# Side-chain swaps in an antibody Fv against a Phyllobacterium cytoplasmic protein

The starting design is an antibody Fv that sits on a mostly helical surface of its target, a cytoplasmic protein from Phyllobacterium (possibly one domain of it).

Starting design: VH: QVQLQQSGAELVRPGTSVKVSCKASGYTSTLPAIEWIKQRPGQGLEWIGVISAEFGMANYNEKFRVKATLTADKSSSTAYMQLSSLTSDDSAVYFCARYGFDYWGQGTLVTVSA VL: DIVMTQAAPSVPVTPGESVSISCRSSKSLISVFGINDLFWFLQRPGQSPQVLIYRASRRISGVPDRFSGSGSGTAFTLRISRVEAEDVGVYYCMQHFEVPYTFGSGTRLEIK

Target: MSMNEWKKERGAFLAAKSVREGEARQRLALQIFCNVDLDELLVQDEASRIHMCRRLTRLMERERLKGTNGHWSYDLNRHIGLKQALDALLARAKPRRVI

Co-folded model of the target and the binder:
């Protein structure tokens, strides 16, 4: 039962079906692969979101390096989940500098 | 409504190959990463691996790395699993599931019989 | 590979009563986030598996609250209160801590 229920009740037709689907996937990925609830994080202040972005960036780079080096512990699902979570947070943060 | 529709049952001879498909439908914007799971009669579940068309990568259970080849076609929203050099040990129901395991296909029965 | 053990192959239950299903792992499933990477699935007769619980204790949306998961590290329990006829099937735990992901052998819930 599903990610769609997370979105439906807000009534925010917000526009893009693809945005709503992306957010649902990010929430599940964050809940499965990270100790982060996206809904809870989105209501926190900007400093907290920036801190989480830095943490997720470090974790994603570590996983990317595992994949590049053929490390036995590389996990494609974890790598996907971290990237999706980071992309969602970066899209919601104030985009002012090139990273 | 996201749906994963798998190809139909296969009855095949030992030593041949079979290719099972898993088509994602509904109003999803992208083909999600697809997990593959094996269930032999009277046996439990075994994780085969995962394929991501978006990442262009697959990750395999080492037990299946030679047996199974995972591919995906983003334009048709379909993932595939090819099983090679079939033996009776490969007779099973094979499931696809979206990563996160929240949506599953209906299963494809593969029977390897002489 | 992490071995997942479900010691009971079946558990009989009378409708309306409660039942617990156990799962043990050969290795701690606590991630770097302090979260147990464990799933519970139900496979009803003739159907595909469906996820009930993730992270040992979190219900997937739509799963009734009479299903609850608990435990940590290497020992986990799925509790089903007020069992209904539709709860019949095989329950599997699965670790999601490291590849290859591995399942327990399953526990069949049977109505006596």
């Amino acid at each position: 039962m599903s990610m769609n229920e997370w979105k439906k009740e807000r009534g925010a037709f917000l526009a893009a079906k693809s945005v709503r689907e992306g957010e649902a996937r990010q929430r599940l990925a964050l809940q499965i692969f990270c100790n982060v609830d996206l809904d809870e994080l989105l209501v926190q202040d900007e400093a907290s979101r920036i801190h989480m972005c830095r943490r997720l960036t470090r974790l994603m780079e570590r996983e990317r390096l595992k994949g590049t080096n053929g490390h036995w512990s590389y996990d494609l699902n974890r790598h996907i989940g971290l990237k999706q979570a980071l992309d969602a947070l970066l899209a919601r943060a104030k985009p002012r500098r090139v990273i | 409504q996201v749906q994963l529709q798998q190809s139909g049952a296969e009855l095949v001879r030992p030593g041949t190959s079979v290719k099972v498909s898993c088509k994602a439908s509904g109003y999803t914007s992208t083909l999600p990463a697809i997990e593959w799971i094996k269930q032999r009669p009277g046996q439990g579940l075994e994780w085969i691996g995962v394929i991501s068309a978006e990442f262009g990568m697959a990750n395999y259970n080492e037990k299946f790395r030679v047996k199974a080849t995972l591919t995906a076609d983003k334009s048709s929203s379909t993932a595939y699993m090819q099983l090679s050099s079939l033996t009776s040990d490969d007779s099973a129901v094979y499931f696809c599931a979206r990563y996160g395991f929240d949506y599953w296909g209906q299963g494809t029965l593969v029977t390897v019989s002489a | 590979d992490i071995v997942m053990t479900q010691a009971a192959p079946s558990v009989p239950v009378t409708p309306g009563e409660s039942v617990s299903i156990s799962c043990r792992s050969s290795k701690s499933l606590i991630s770097v986030f302090g979260i147990n990477d464990l799933f519970w699935f139900l496979q009803r007769p003739g159907q595909s598996p469906q996820v009930l619980i993730y992270r040992a204790s979190r219900r997937i949306s739509g799963v009734p609250d009479r299903f609850s998961g608990s435990g940590s590290g290497t020992a986990f329990t799925l509790r089903i209160s007020r069992v209904e006829a539709e709860d019949v099937g095989v329950y599997y735990c699965m670790q999601h801590f490291e590849v290859p992901y591995t399942f327990g052998s399953g526990t069949r819930l049977e109505i006596k």

Numbering is sequential along each chain and follows no antibody scheme. Every structure and change in binding here is predicted, not measured.

Heavy-chain CDR-H2 lies along the target stretch from Y74 to K83, where heavy-chain E35 and light-chain Y101 both hydrogen-bond to target N77. Heavy-chain Y99, in CDR-H3, rests against target F33, N77 and I80. The light chain covers target Q31 through N35, and its CDR-L1 reaches target R55 and L59.

## Heavy-chain F55→P + light-chain F97→W + light-chain Y101→R

The predicted affinity of this triple mutant trails that of the starting design, which is kept. No reliable pose emerges. Proline removes the ring that lay on target L76, H79, I80 and K83, and arginine replaces the tyrosine bonded to target D75 and N77. Either could matter, as could the bulkier tryptophan in CDR-L3.

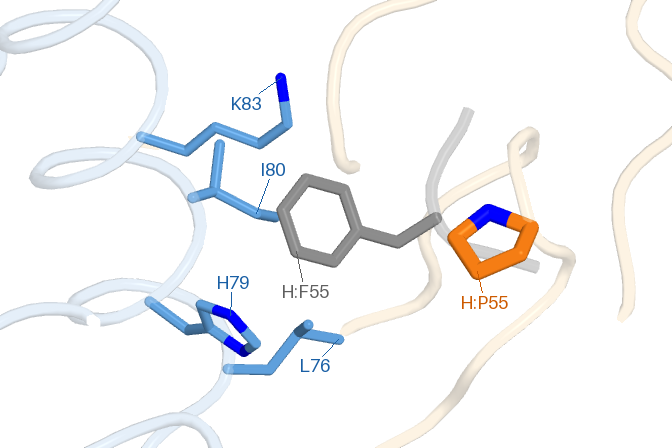
Heavy-chain F55→P laid onto the earlier pose, with the old side chain gray, the new one orange and target L76, H79, I80 and K83 blue. Here and below, any dashes link polar atoms that lie close in one sampled model; some don't hold up in repeat predictions, and the text doesn't count them.

## Light-chain I35→T

For light-chain I35→T, modelled binding shows a large gain over the starting design, making it the best design so far. Both side chains touch target N35 from CDR-L1, and the smaller, polar threonine may better suit that amide. Elsewhere, packing appears on target R25, L28 and I32, while light-chain R55 stops packing against target Q31, so some benefit may be indirect.

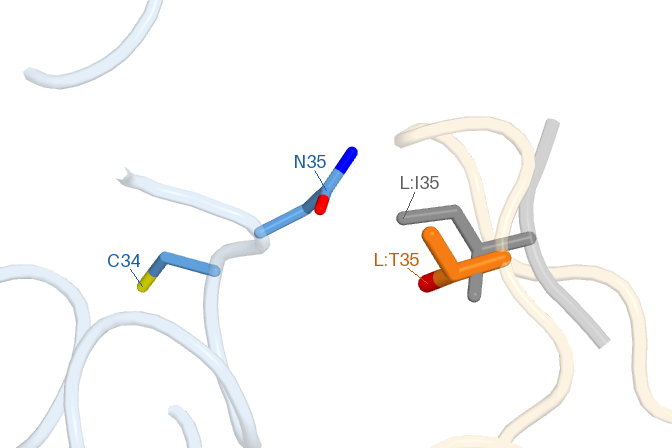
Light-chain I35→T beside target C34 and N35.

## Heavy-chain Y99→R

Heavy-chain Y99→R appears strongly detrimental to predicted binding and is dropped. The tyrosine lies against target A29, F33, N77 and I80 and bonds to the target G81 backbone. Arginine instead engages target Q31, in a different pose. A flexible, charged side chain probably fits the ring's largely nonpolar site poorly.

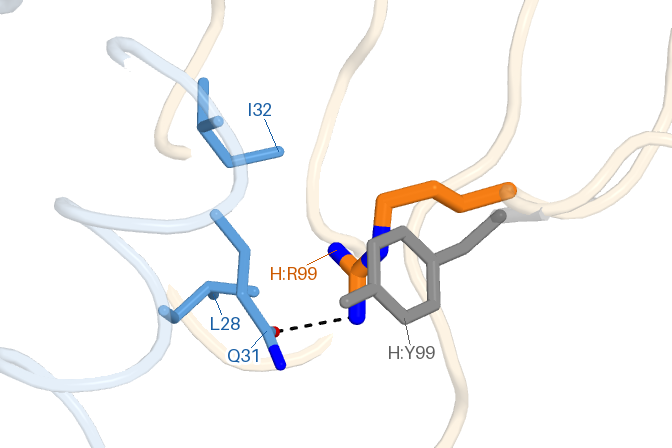
Heavy-chain Y99→R near target L28, Q31 and I32, with the old binder laid onto the new pose.

## Heavy-chain V50→L

The computed affinity with heavy-chain V50→L falls far below that of the best design so far, so valine stays. Either residue meets target L76 and N77 from CDR-H2, but with leucine other binder residues lose packing on target R25 and L28. The longer side chain may nudge the Fv off that helix.

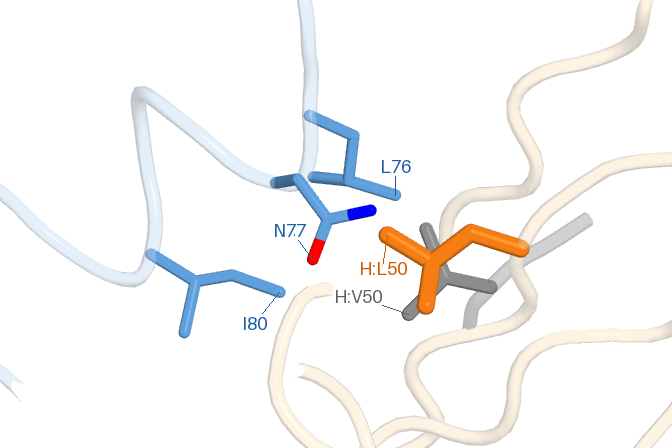
Heavy-chain V50→L with target L76, N77 and I80.

## Heavy-chain E35→Y + light-chain F33→Y

This pair shows a large loss in predicted binding, yields no trustworthy pose and is set aside. Heavy-chain E35 had bonded to target N77, where a ring may be too bulky. Light-chain F33 had nestled among target C34, N35, R55, L56 and L59, where a hydroxyl may be costly to bury. The effects cannot be separated.

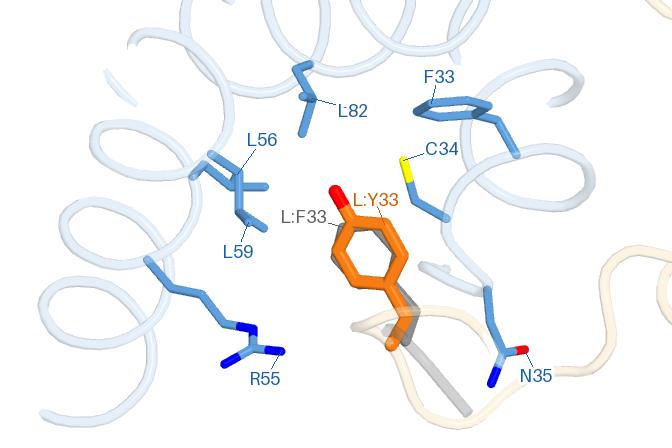
Light-chain F33→Y among target C34, N35, R55, L56 and L59.

## Heavy-chain F55→Y + light-chain F33→W + light-chain F97→R

These swaps appear beneficial to modelled binding, and all three are carried forward. Light-chain W33 keeps the phenylalanine's contacts and adds target M52, plausibly filling that hydrophobic patch more fully. Heavy-chain Y55 holds target I80 and K83 but leaves L76 and H79. Light-chain R97 retains a backbone hydrogen bond to target R78 while bringing like charges together. No single swap can be credited.

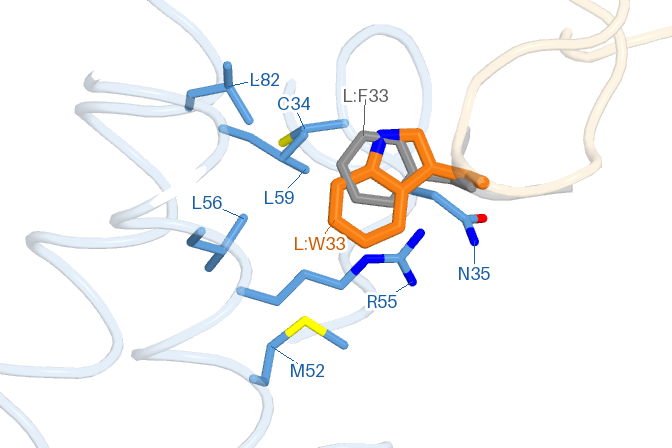
Light-chain F33→W among target C34, M52, R55, L56 and L59.

## Heavy-chain Y55→F + light-chain W33→F + light-chain D37→L

This mutant's expected affinity trails that of the best design so far, which stands. Heavy-chain F55 regains target L76 and H79, and light-chain F33 trades target M52 for L82. Light-chain L37 only grazes target I32, replacing an aspartate with no stable contact. The loss could reflect either reversion or a leucine with little to cover.

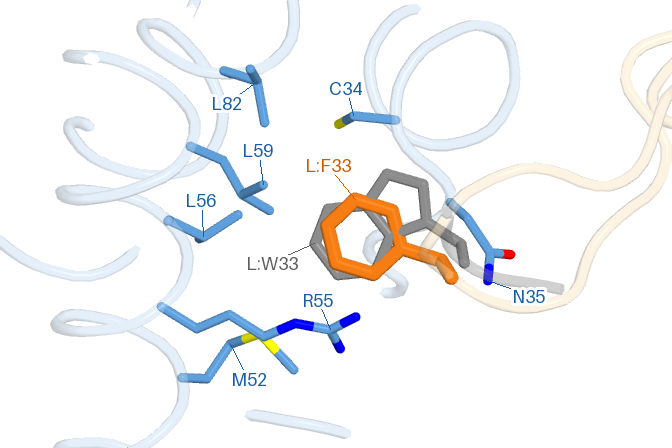
Light-chain W33→F with target C34, M52, L56, L59 and L82.

## Heavy-chain G100→T + light-chain S31→D

Predicted binding for this pair shows a gain over the best design so far, and both swaps are kept. In CDR-H3, glycine merely brushed target I32 and F33, whereas threonine sits against target L28, A29 and I32, probably filling a gap. Neighbouring heavy-chain Y99 leaves target N77 and hydrogen-bonds to target R25 and Q84. Light-chain position 31 makes no lasting contact before or after, though an indirect contribution remains possible.

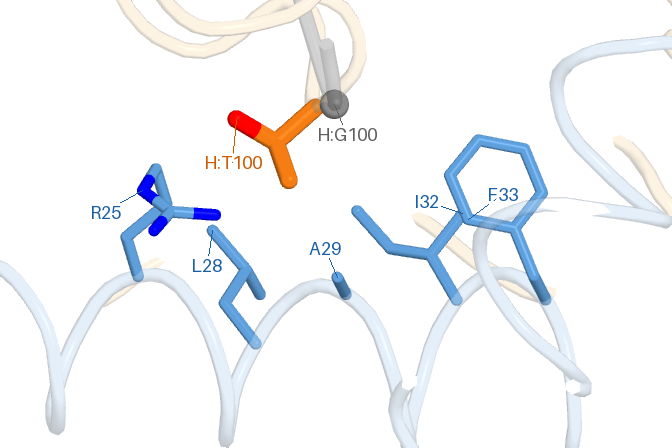
Heavy-chain G100→T against target R25, L28, A29, I32 and F33.

## Heavy-chain Y99→T + light-chain V32→N + light-chain T35→S

This combination appears detrimental to computed binding and is discarded. Heavy-chain T99 bonds to target N77 but gives up the tyrosine's hold on target R25, A29, F33 and Q84. The CDR-L1 swaps leave their contacts unchanged, so the missing ring is a likely, though unproven, cause.

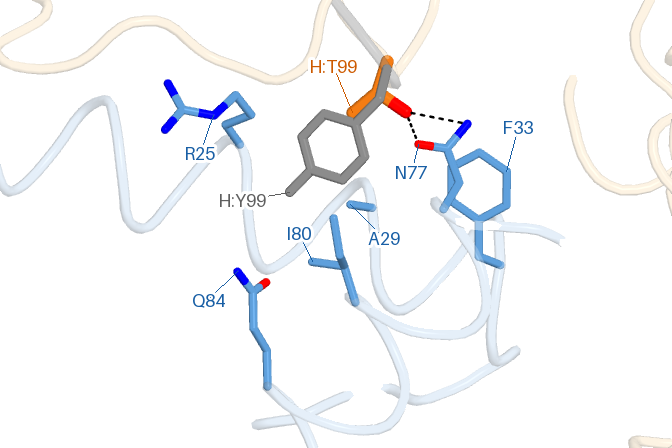
Heavy-chain Y99→T with target R25, A29, F33, N77 and Q84.

## Heavy-chain N59→D + heavy-chain D102→F + light-chain Y101→N

The affinity predicted for these swaps lies far behind that of the best design so far, and none is kept. Previously, heavy-chain N59 bonded to the target L76 backbone, heavy-chain D102 touched target L28, and light-chain Y101 bonded to target D75 and N77. Asparagine may lack the tyrosine's reach, but without a dependable pose the cause stays open.

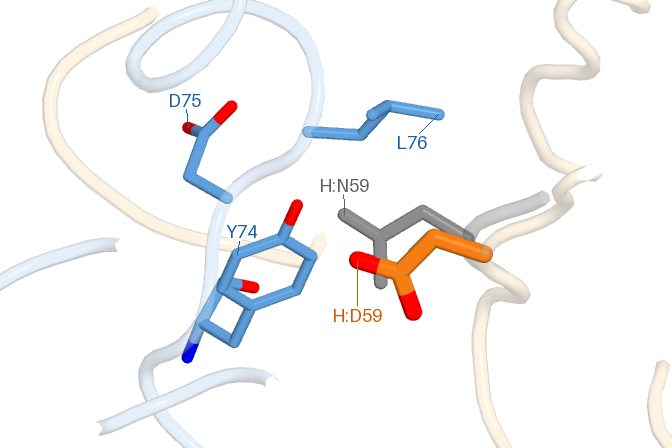
Heavy-chain N59→D laid onto the earlier pose beside target Y74, D75 and L76.

## Heavy-chain P32→L + heavy-chain E35→D + light-chain W33→V

Modelled binding here shows a loss, leaving the best design so far in place. In CDR-H1, heavy-chain L32 reaches target R25, I80 and Q84, where proline only skimmed R25, and heavy-chain D35 preserves the bond to target N77. Of the tryptophan's broad patch, however, light-chain V33 retains only target C34. Heavy-chain Y99 also loses its hydrogen bonds. These losses seem to outweigh the new packing.

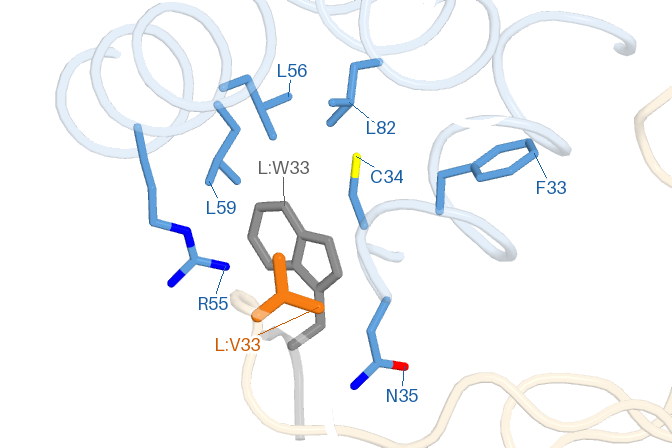
Light-chain W33→V with target C34, N35, R55, L56 and L59.

## Heavy-chain V50→T + heavy-chain Y99→W

This pair appears inconsequential for predicted binding and is not adopted. Threonine, about the size of valine, still touches target L76. Tryptophan forfeits the bonds to target R25 and Q84 but spreads over target A29, F33, N77, I80, G81 and Q84. Wider aromatic packing may offset the lost polar contacts.

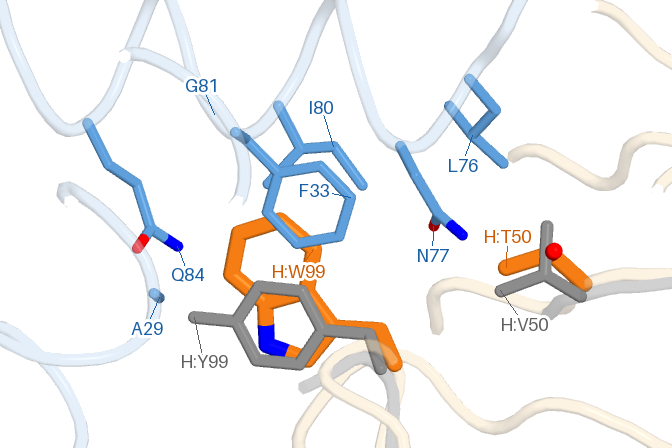
Heavy-chain Y99→W and V50→T with target A29, F33, L76, N77, I80 and Q84.

## Heavy-chain R98→G + heavy-chain T100→S + light-chain V99→F

This mutant's computed affinity falls far short of the best design so far, which is retained. Glycine removes a salt bridge to target E21 and packing on target R25, and may loosen CDR-H3. Serine gains target F33 and a bond to the target A29 backbone but loses L28. Light-chain F99 touches target D75 as valine did. Heavy-chain Y99 also loses its hydrogen bonds, suggesting disruption across the loop.

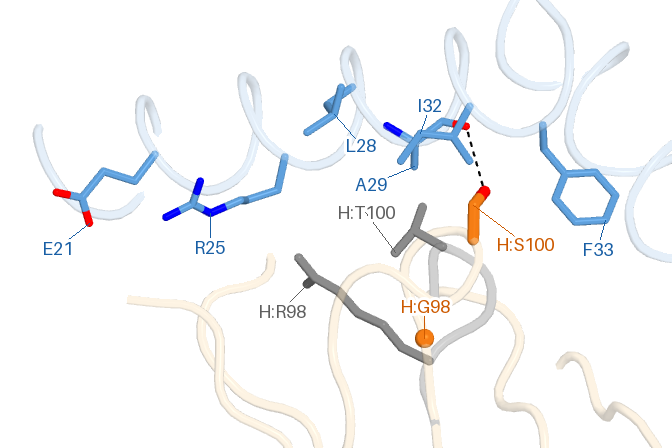
Heavy-chain T100→S and R98→G with target E21, R25, L28, A29, I32 and F33.

## Heavy-chain S29→D + heavy-chain N59→D + light-chain Y54→F

Predicted binding comes out about level with the best design so far, so nothing changes. Heavy-chain D29 loses the serine's backbone bond to target S18, while heavy-chain D59 keeps the contacts with target L76. Light-chain F54, in the framework, still covers target L28, Q31 and I32 but cannot hydrogen-bond to Q31. Light-chain R58 now does, perhaps compensating.

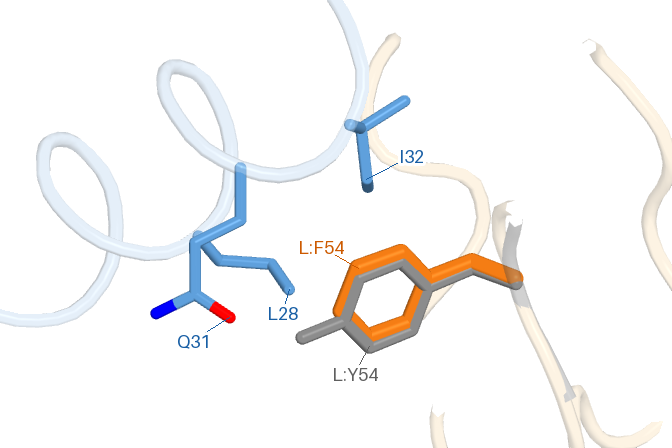
Light-chain Y54→F over target L28, Q31 and I32.

## Heavy-chain A33→G + light-chain R55→N + light-chain R58→P

These swaps appear highly detrimental to modelled binding and are rejected. No convincing pose is found. The CDR-L2 arginines had bonded to the backbone of target Q31 and I32 and to target N35, while heavy-chain A33 only brushed target N77 and I80. Lost hydrogen bonds or altered loop shapes could be responsible.

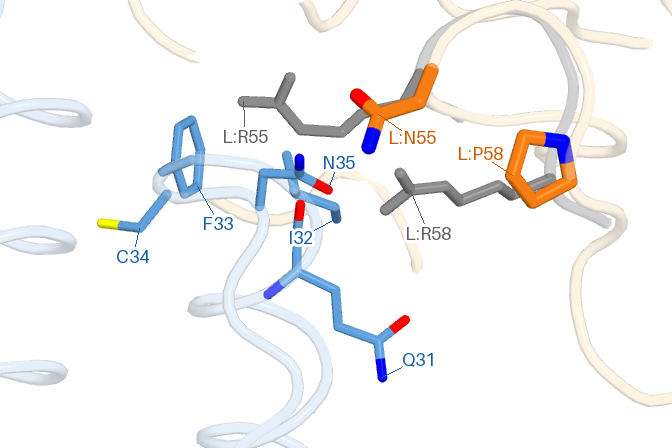
Light-chain R55→N and R58→P laid onto the earlier pose along target Q31 through N35.

## Heavy-chain Y99→L

The expected affinity with heavy-chain Y99→L trails that of the best design so far, so tyrosine stays. Leucine touches target F33 and I80 but loses A29 and the bonds to target R25 and Q84. Hydrophobicity alone seems insufficient without a ring's reach and broad face.

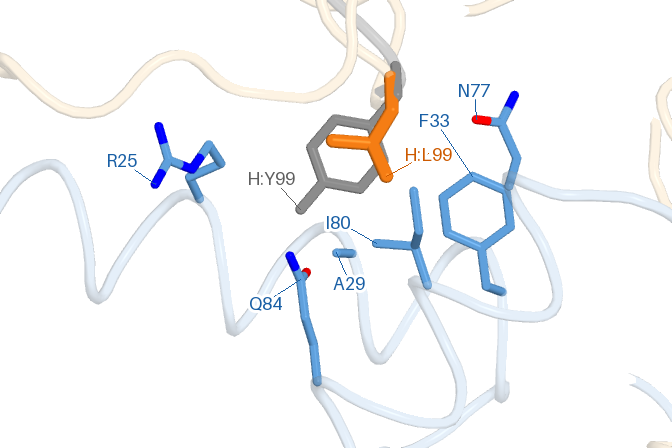
Heavy-chain Y99→L with target R25, A29, F33, I80 and Q84.

## Heavy-chain E35→P + light-chain Y54→V + light-chain R55→V

Computed binding shows a large loss for this mutant, which has no reliable pose and is dropped. The original side chains hydrogen-bonded to target N77, Q31 and I32, and none of the replacements can do so. Proline may also distort the heavy-chain backbone. Each swap's share is unknown.

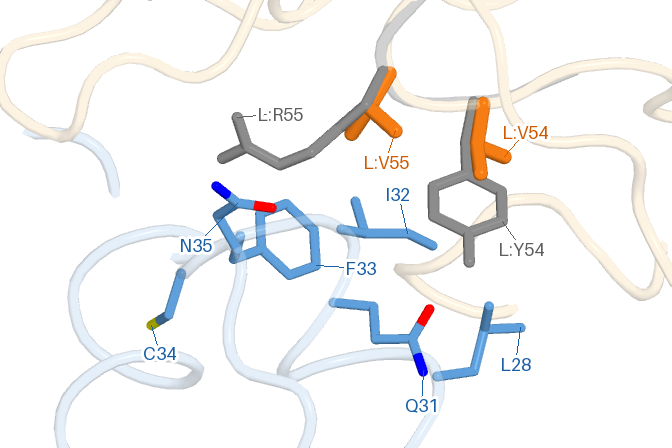
Light-chain R55→V and Y54→V laid onto the earlier pose near target L28, Q31, I32 and N35.

## Heavy-chain Y99→T + light-chain D37→G + light-chain R55→L

This trio appears severely detrimental to predicted binding and is not kept. Heavy-chain T99 again exchanges the ring's contacts for a bond to target N77. Light-chain L55 touches target I32 without the arginine's bonds to the target backbone, and light-chain G37 loses a marginal contact with that isoleucine. Weakening CDR-H3 and CDR-L2 together may explain the size of the drop.

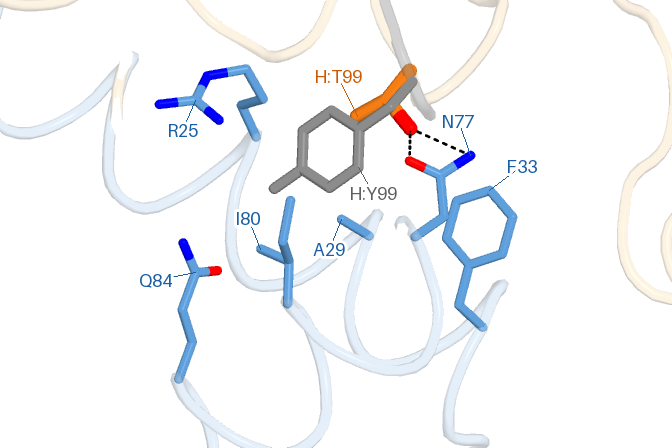
Heavy-chain Y99→T among target R25, A29, F33, N77, I80 and Q84.

## The final design

The best design overall carries heavy-chain F55→Y + G100→T and light-chain S31→D + F33→W + I35→T + F97→R. It is predicted to bind far better than the starting design.

Final design: VH: QVQLQQSGAELVRPGTSVKVSCKASGYTSTLPAIEWIKQRPGQGLEWIGVISAEYGMANYNEKFRVKATLTADKSSSTAYMQLSSLTSDDSAVYFCARYTFDYWGQGTLVTVSA VL: DIVMTQAAPSVPVTPGESVSISCRSSKSLIDVWGTNDLFWFLQRPGQSPQVLIYRASRRISGVPDRFSGSGSGTAFTLRISRVEAEDVGVYYCMQHREVPYTFGSGTRLEIK

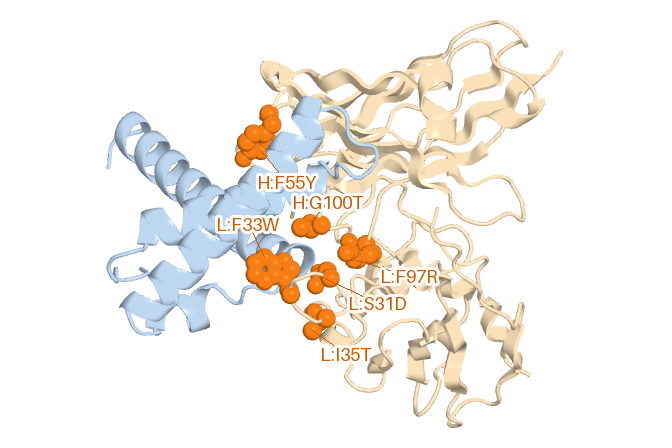
The whole final complex, with the target pale blue, the binder pale orange and side chains that differ from the start as orange spheres.

## What this target wants from a binder

The predictions favor large aromatics at two sites. Heavy-chain position 99 suits tyrosine, which covers target A29 and F33 and bonds to target R25 and Q84, though tryptophan holds level when paired with heavy-chain V50→T. Light-chain position 33 seems to suit tryptophan, against target M52, L56 and L59.

They also favor threonine at light-chain position 35, beside target N35, which is the only gain traced to a single swap. Threonine at heavy-chain position 100 probably helps by packing on target L28, A29 and I32.

Combined swaps suggest keeping the polar anchors: heavy-chain E35 and light-chain Y101 around target N77, heavy-chain R98 opposite target E21, and light-chain R55 on the backbone of target Q31 and I32. Light-chain position 54 appears able to spare its hydroxyl if the ring remains.

The predictions disfavor arginine or leucine at heavy-chain position 99, leucine at heavy-chain position 50, and combinations that strip several hydrogen-bonding side chains at once.